Designing a minibinder against a Pseudomonas aeruginosa TolC family protein

The target was a TolC family protein from Pseudomonas aeruginosa.

Target sequence: LKSARDAKGLRDQRTYVPRKRSESPMSKSFGKGRRMARCTAQAKWSADAMQRDIRRQLQNLFDNGDTLRWREQSLTQQVTESEQVGELYREQFEVGRRDVIDLLNVQRERFEAERQLINLRIERKRIEYRAAAQVGLLGPLLENRLNHGS

Starting minibinder: SHKDQARMLFELVKIVAKKFGNKEAQEILEEVEDSFDDMSIEEQLKVLKKALKKAMKDAEGKGSKKHRKRMELLRILAELIEELQAQAELLD

The two are predicted to dock like this:
């Protein structure tokens, strides 16, 4: 007959399972005190976990931002070099030493580098906004932690 | 700047139109040559697209062995004009 408890349900109204014994008064009183202390510890643990997650996300954002900053310097130099090559090719075209396809391909290369630079600057802005948002989440967590953990 | 890129495309379309003898495209560019740098980027792109459309229509009608090379150059120019427009829209 006890198997009805696991069978659940299908046995359905018989699935009362398992845990329906009353506890002693001392156990209830002791459990209430421990349950209150456990709830407070769980709240502190959850806040600590959230703070660690936010700090980890901030570290990743800063590392990505540093990488993109270096790439932006490199792409800016690449754009400058493409402009200089384009001017050289244009001069060579004027004296008959370059074909028009060379001019077009140099400009294609320049425009592609400029697009990459624009997209990278946009992504750097997104990282800045996301980092600011994460910093904003930290304030309440740190304030709450100081009030409870001191 | 985008204005510098537009000026470069203006010169390239003019060179290609002259190379293939497209008089309509050349006339479009000559008509605005003195005022082109003062136009907004949107107006500049419209002029470039108009000239390129005429050059491409003329190229489609010829069907010669030079057709493949002409269409390749015009397709690259169209690609660059669309790229400039996309970049200008990102900054708006």

All structures here were predicted, and every change in binding came from a computational assessment of those structures rather than from measurement.

Trial 1. The first substitution was leucine 80 to histidine, in the binder's fourth helix, where the leucine lay against the target's Gln107, Arg108 and Phe111. Predicted binding was much weaker, and the starting sequence remained the working design. The variant could not be placed reliably on the target, so its contacts were unknown. A polar imidazole was probably a poor replacement for an aliphatic side chain fitted between a phenyl ring and the stems of long polar residues.

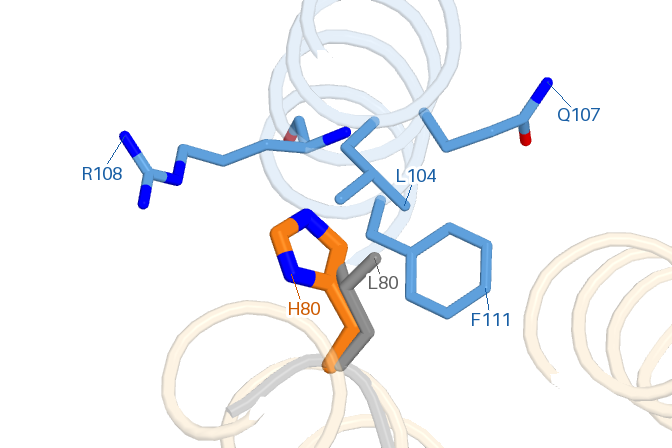
Leucine 80 to histidine, overlaid on the earlier design's pose near the target's Leu104, Gln107, Arg108 and Phe111, with the old side chain gray, the new one orange and target residues blue. Dashes in these pictures mark polar contacts in a single prediction; the description keeps to bonds found in a majority of the models.

Trial 2. Also in the fourth helix, the binder's lysine 69, which formed a salt bridge with Asp99 in a target loop, was changed to leucine. Computed binding went down sharply, and the substitution was dropped. No dependable model of the complex emerged. Leucine could not pair with the carboxylate, which may have contributed, although the cost of losing the charge could not be separated from that of adding a hydrophobic group there.

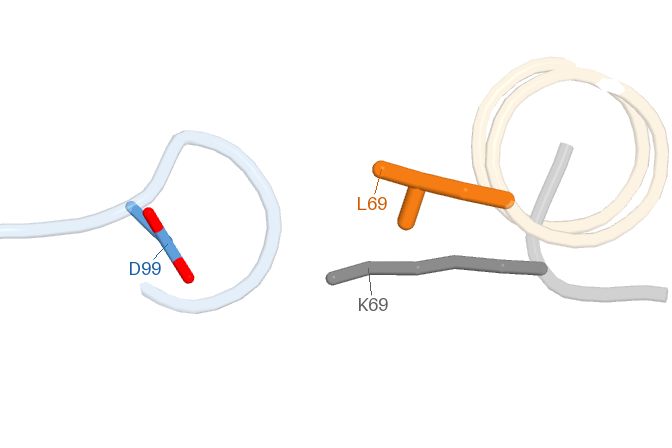
Lysine 69 to leucine, shown with the target's Asp99.

Trial 3. Two substitutions were made in the binder's first helix, glutamine 5 to tryptophan and leucine 12 to lysine. Gln5 had rested against the target's Phe111 and Glu114, hydrogen bonding to the latter, while Leu12 touched the target's Leu103, Leu104 and Gln107. The predicted effect was strongly negative, and neither was kept. With the binding mode uncertain, either could have been responsible: tryptophan put a bulky ring in place of a hydrogen-bonding amide, and lysine brought a charge to a largely hydrophobic patch.

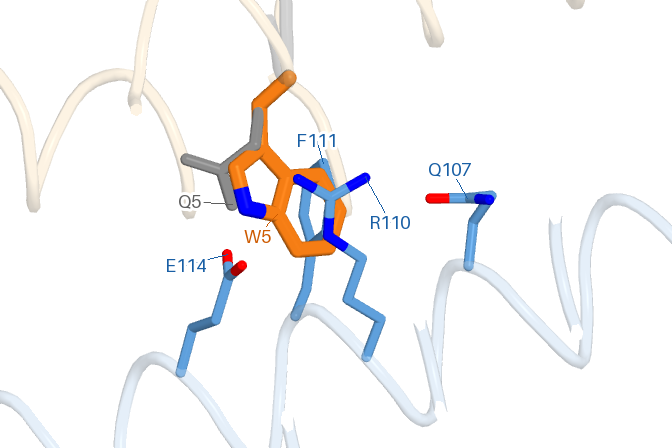
Glutamine 5 to tryptophan, overlaid on the earlier design's pose, with the target's Gln107, Arg110, Phe111 and Glu114.

Trial 4. The next substitution was glutamine 87 to methionine, toward the end of the binder's fourth helix. The glutamine had donated a hydrogen bond to the backbone of the target's Phe111 and leaned on its Arg115 and Ile118. Computed binding went up, and this variant became the working design. Met87 gave up the hydrogen bond but packed against the target's Phe111, Glu114, Arg115 and Ile118. The site apparently gained more from a flexible, nonpolar chain of similar length than it had from the amide.

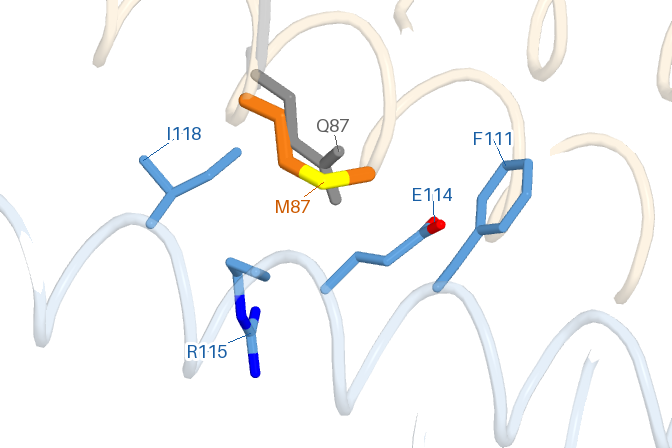
Glutamine 87 to methionine, among the target's Phe111, Glu114, Arg115 and Ile118.

Trial 5. The binder's new methionine 87, nestled among the target's Phe111, Glu114, Arg115 and Ile118, was changed to tryptophan. This made predicted binding far weaker, so methionine stayed. The prediction did not settle on a trustworthy arrangement of the two chains. Most likely the broad, rigid indole could not fit a space that had accepted the slender glutamine and methionine side chains.

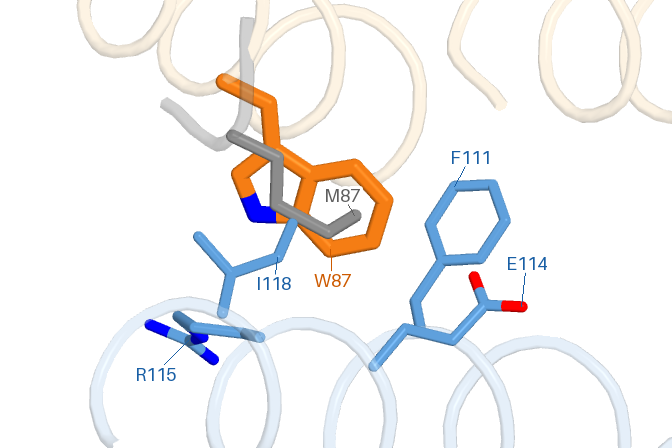
Methionine 87 to tryptophan, with the target's Phe111, Glu114, Arg115 and Ile118.

Trial 6. In the binder's fourth helix, isoleucine 76 to glutamate was combined with methionine 87 to tryptophan. Ile76 had contacted the target's Leu104 and Arg108, and Met87 still occupied its site between the target's Phe111 and Ile118. Computed binding again fell steeply, and the working design was unchanged. There was no reliable complex to inspect. Since Trp87 had been enough to do this alone, the trial said little about Glu76, which might have paired with the target's arginine but would also have placed a charge beside its leucine.

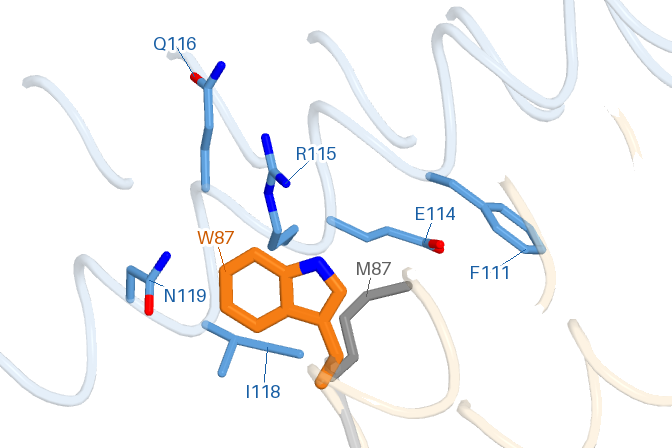
Methionine 87 to tryptophan, overlaid on the earlier design's pose, with the target's Phe111, Glu114, Arg115, Gln116, Ile118 and Asn119.

Trial 7. Aspartate 4 to tyrosine, in the binder's first helix, was paired with isoleucine 76 to phenylalanine in its fourth. Asp4 had only grazed the target's Arg110, whereas Ile76 sat against its Leu104 and Arg108. Predicted binding was much weaker for the pair, which was discarded. The variant's position on the target was too uncertain to read contacts from. A ring at 76 may have been awkward in a space shaped around isoleucine, but a contribution from Tyr4 could not be excluded.

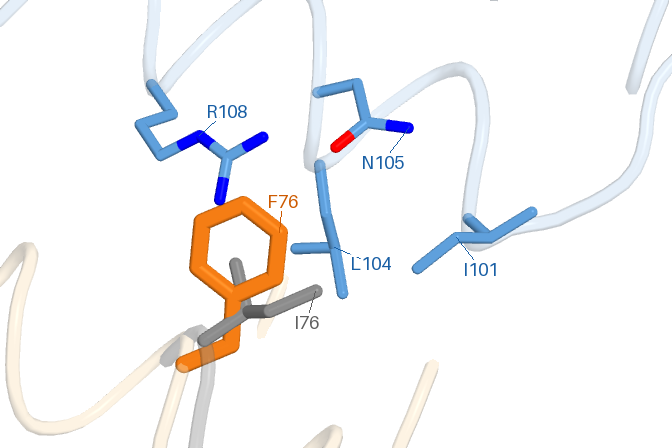
Isoleucine 76 to phenylalanine, near the target's Ile101, Leu104, Asn105 and Arg108.

Trial 8. The binder's leucine 80, still lying against the target's Gln107, Arg108 and Phe111, was changed to tyrosine. The predicted effect was negative and large, and leucine was retained. As with histidine, no convincing docked structure resulted. The two results together suggested that this central position needed the shape and nonpolar surface of leucine, and that a neighboring phenylalanine on the target was not reason enough to introduce a ring.

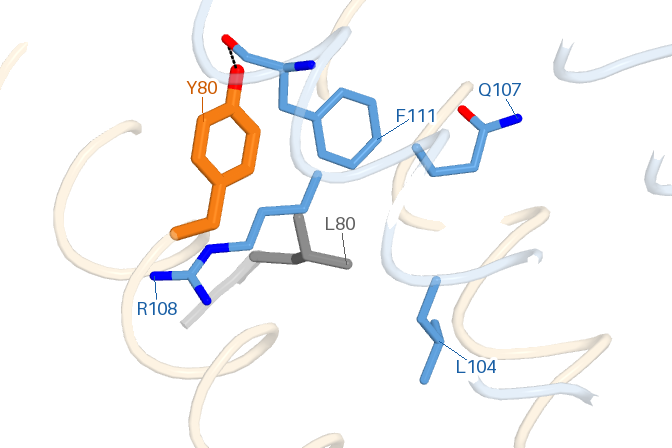
Leucine 80 to tyrosine, with the target's Leu104, Gln107, Arg108 and Phe111.

Trial 9. A single substitution, isoleucine 76 to tyrosine, replaced the binder side chain that touched the target's Leu104 and Arg108. Computed binding went down, and the isoleucine stayed. Tyr76 actually reached more of the target, contacting Ile101, Leu104, Asn105 and Arg108 and hydrogen bonding to Asn105, Arg108 and the Leu104 backbone. Its surroundings shifted, however. The salt bridge to the target's Asp99 passed from the binder's Lys69 to its Lys19, which left the target's Val100. The binder's Leu73 lost the target's Ile101, while its Leu84 picked up the target's Phe111. Accommodating the ring may have disturbed the neighboring fit by more than the new hydrogen bonds repaid.

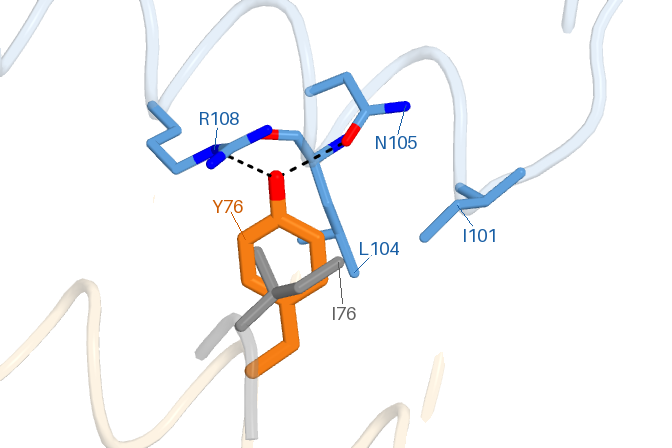
Isoleucine 76 to tyrosine, with the target's Ile101, Leu104, Asn105 and Arg108.

Trial 10. The binder's glutamate 79, which made a salt bridge from the fourth helix to the target's Arg108, was changed to proline. Predicted binding weakened greatly, and the variant was set aside. Pro79 made no lasting contact with the target. The binder's Ile76 also came away from the target's Arg108, and its Leu12 from the target's Leu103. Proline removed the charge and, lacking a backbone NH, probably distorted the helix as well, so the loss could not be put down to the salt bridge alone.

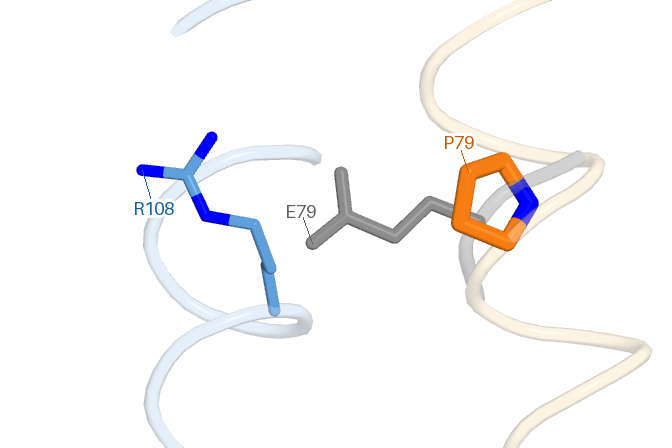
Glutamate 79 to proline, shown with the target's Arg108.

Trial 11. In the binder's first helix, isoleucine 15, which touched the target's Phe93, was changed to phenylalanine. The predicted effect was positive, and Phe15 joined Met87 in the working design. The ring kept the contact with the target's Phe93 and extended to its Val100. Nearby, the binder's Leu12 exchanged the target's Leu104 and Gln107 for Phe93, the binder's Met8 gained the target's Phe111 as its Leu9 lost it, and the binder's Glu72 met the target's Ile101. This hydrophobic end of the interface seemed to have room for a larger side chain, though the repacking may also have helped.

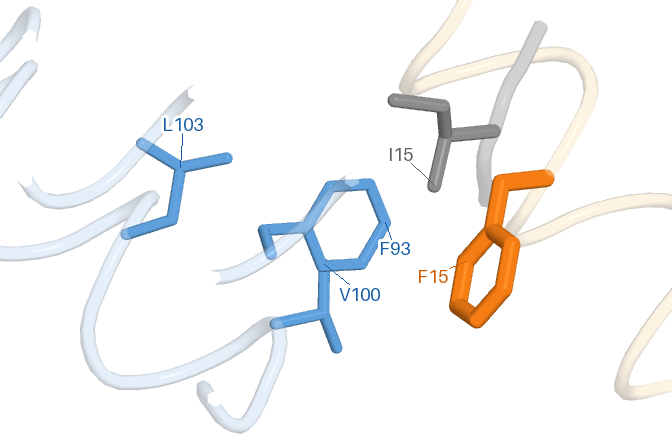
Isoleucine 15 to phenylalanine, beside the target's Phe93, Val100 and Leu103.

Trial 12. Two substitutions a turn apart in the binder's fourth helix were tried together, glutamate 83 to isoleucine and alanine 86 to glutamine. Glu83 had lain against the target's Phe111, Glu112 and Arg115, forming a salt bridge with the arginine but sitting close to the like charge of Glu112. Ala86 had scarcely reached that same arginine. Predicted binding was stronger, and both were carried into the working design. Ile83 packed against the target's Phe111 and Arg115, Gln86 lay along Arg115 and hydrogen bonded to it, and the binder's Leu9 regained the target's Phe111. Plausibly the isoleucine relieved the repulsion while the glutamine gave the arginine a new polar partner, but neither was tested alone.

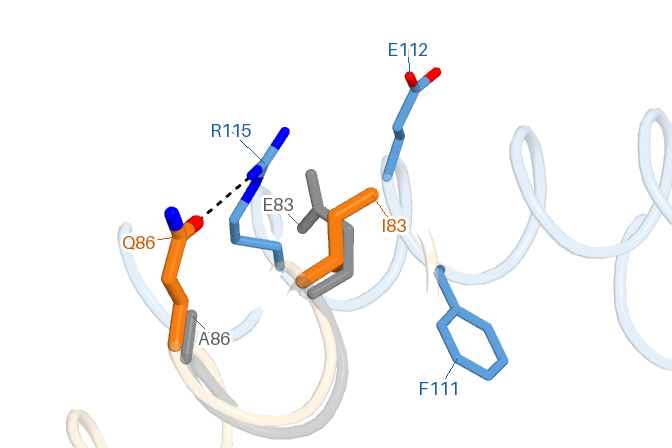
Glutamate 83 to isoleucine and alanine 86 to glutamine, with the target's Phe111, Glu112 and Arg115.

Trial 13. The binder's leucine 9, which reached from the first helix to the target's Phe111, was changed to alanine. Computed binding went down, so the leucine was kept. Ala9 had no persistent contact with the target, and the binder's Met8 lost Phe111 too. Elsewhere the binder's Leu12 recovered the target's Leu104, its Ile76 moved from the target's Arg108 to Ile101, and its Glu79 packed against that arginine. These adjustments apparently did not make up for the thinner hydrophobic cover on the target's Phe111.

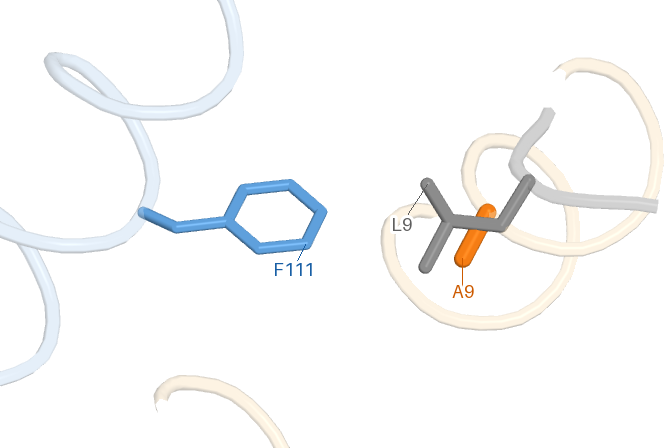
Leucine 9 to alanine, shown with the target's Phe111.

Trial 14. Histidine 2 to aspartate, at the start of the binder's first helix, was combined with glutamate 79 to aspartate. His2 had merely brushed the target's Ile118, and Glu79 held the salt bridge to its Arg108. Predicted binding was essentially unchanged, and the working design stayed as it was. Asp2 made no consistent target contact, while Asp79 preserved the salt bridge and also packed against the arginine. Unless the two effects cancelled, position 2 mattered little and a shorter acid served about equally well at 79.

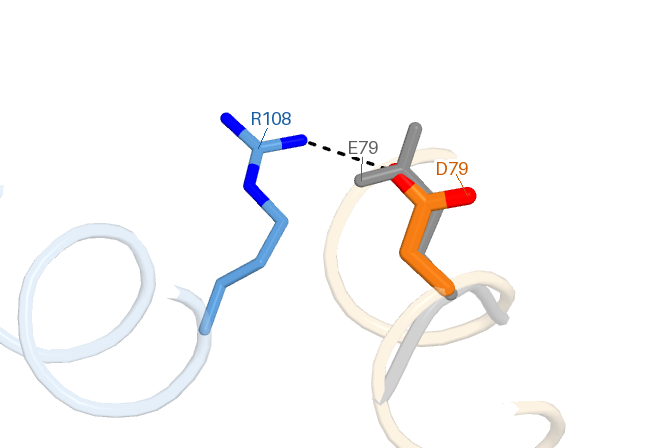
Glutamate 79 to aspartate, with the target's Arg108.

Trial 15. The binder's fourth helix received leucine 80 to asparagine and leucine 90 to glutamine. Leu80 had contacted the target's Gln107, Arg108 and Phe111, and Leu90 its Ile118 and Ile122. The predicted effect was heavily negative, and both leucines were retained. Asn80 kept the same neighbors and added hydrogen bonds to the backbone of the target's Leu104 and Arg108, while Gln90 left the isoleucines for a hydrogen bond with the target's Asn119. The binder's Met8 lost the target's Arg90, its Ile76 shifted from the target's Arg108 to Ile101, and its Glu79 and Ile83 gained packing with the target's Arg108 and Glu112, respectively. The hydrogen bonds probably failed to repay the loss of nonpolar surface and the cost of stripping water from the amides, though the substitutions' individual shares were unknown.

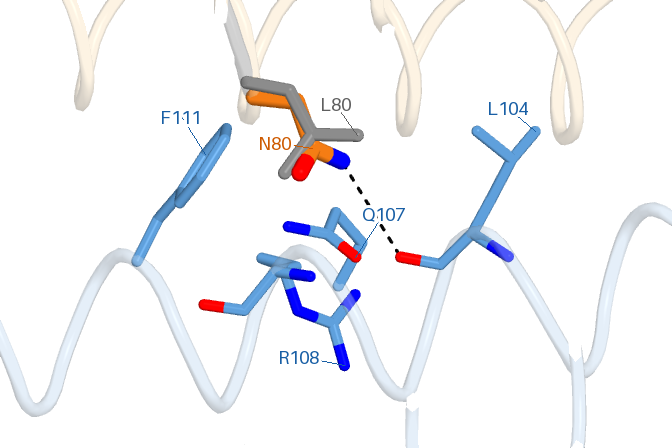
Leucine 80 to asparagine, with the target's Leu104, Gln107, Arg108 and Phe111.

The best design overall came from trial 12 and carried isoleucine 15 to phenylalanine, glutamate 83 to isoleucine, alanine 86 to glutamine and glutamine 87 to methionine. Its predicted binding was much stronger than that of the starting design, and its interface was modelled with confidence.

Final sequence: SHKDQARMLFELVKFVAKKFGNKEAQEILEEVEDSFDDMSIEEQLKVLKKALKKAMKDAEGKGSKKHRKRMELLRILAELIEILQQMAELLD

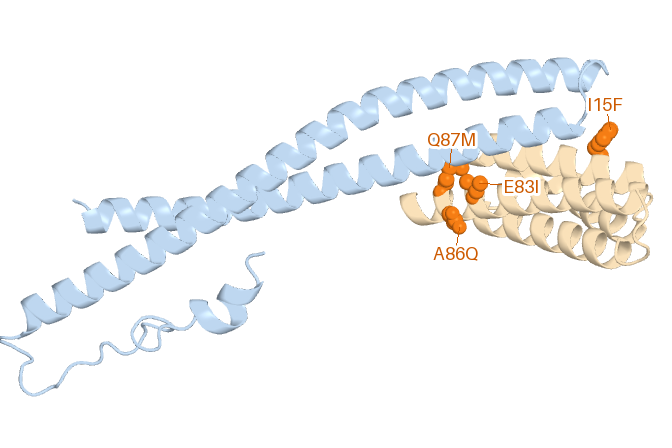
The whole final complex, with the target pale blue, the binder pale orange and the side chains that differ from the start as orange spheres.

The predictions favored a mostly hydrophobic binder face along the target's helical surface from Val100 to Ile122, together with Phe93. The target's Phe111 was the hub, covered by the binder's Gln5, Met8, Leu9, Leu80, Ile83 and Met87. On the binder, the preferred side chains were leucine at 9 and 80, slim and flexible methionine at 87, and isoleucine at 76, beside Leu73 and Leu77 on the target's Leu104. An aromatic ring was favored at binder position 15, facing the target's Phe93 and Val100, while the binder's Leu90 and Leu91 covered the target's Ile118 at the other end.

The favored designs flanked this packing with polar partners: an acid at binder position 79 for the target's Arg108, Gln5 for its Glu114, and Gln86, introduced together with Ile83, for its Arg115. The predictions argued against rings at binder positions 76, 80 and 87, proline at 79, trimming Leu9, and trading nonpolar packing for hydrogen bonds. They also disfavored leucine in place of the binder's Lys69, although that lysine's salt bridge was not among the contacts of the final complex.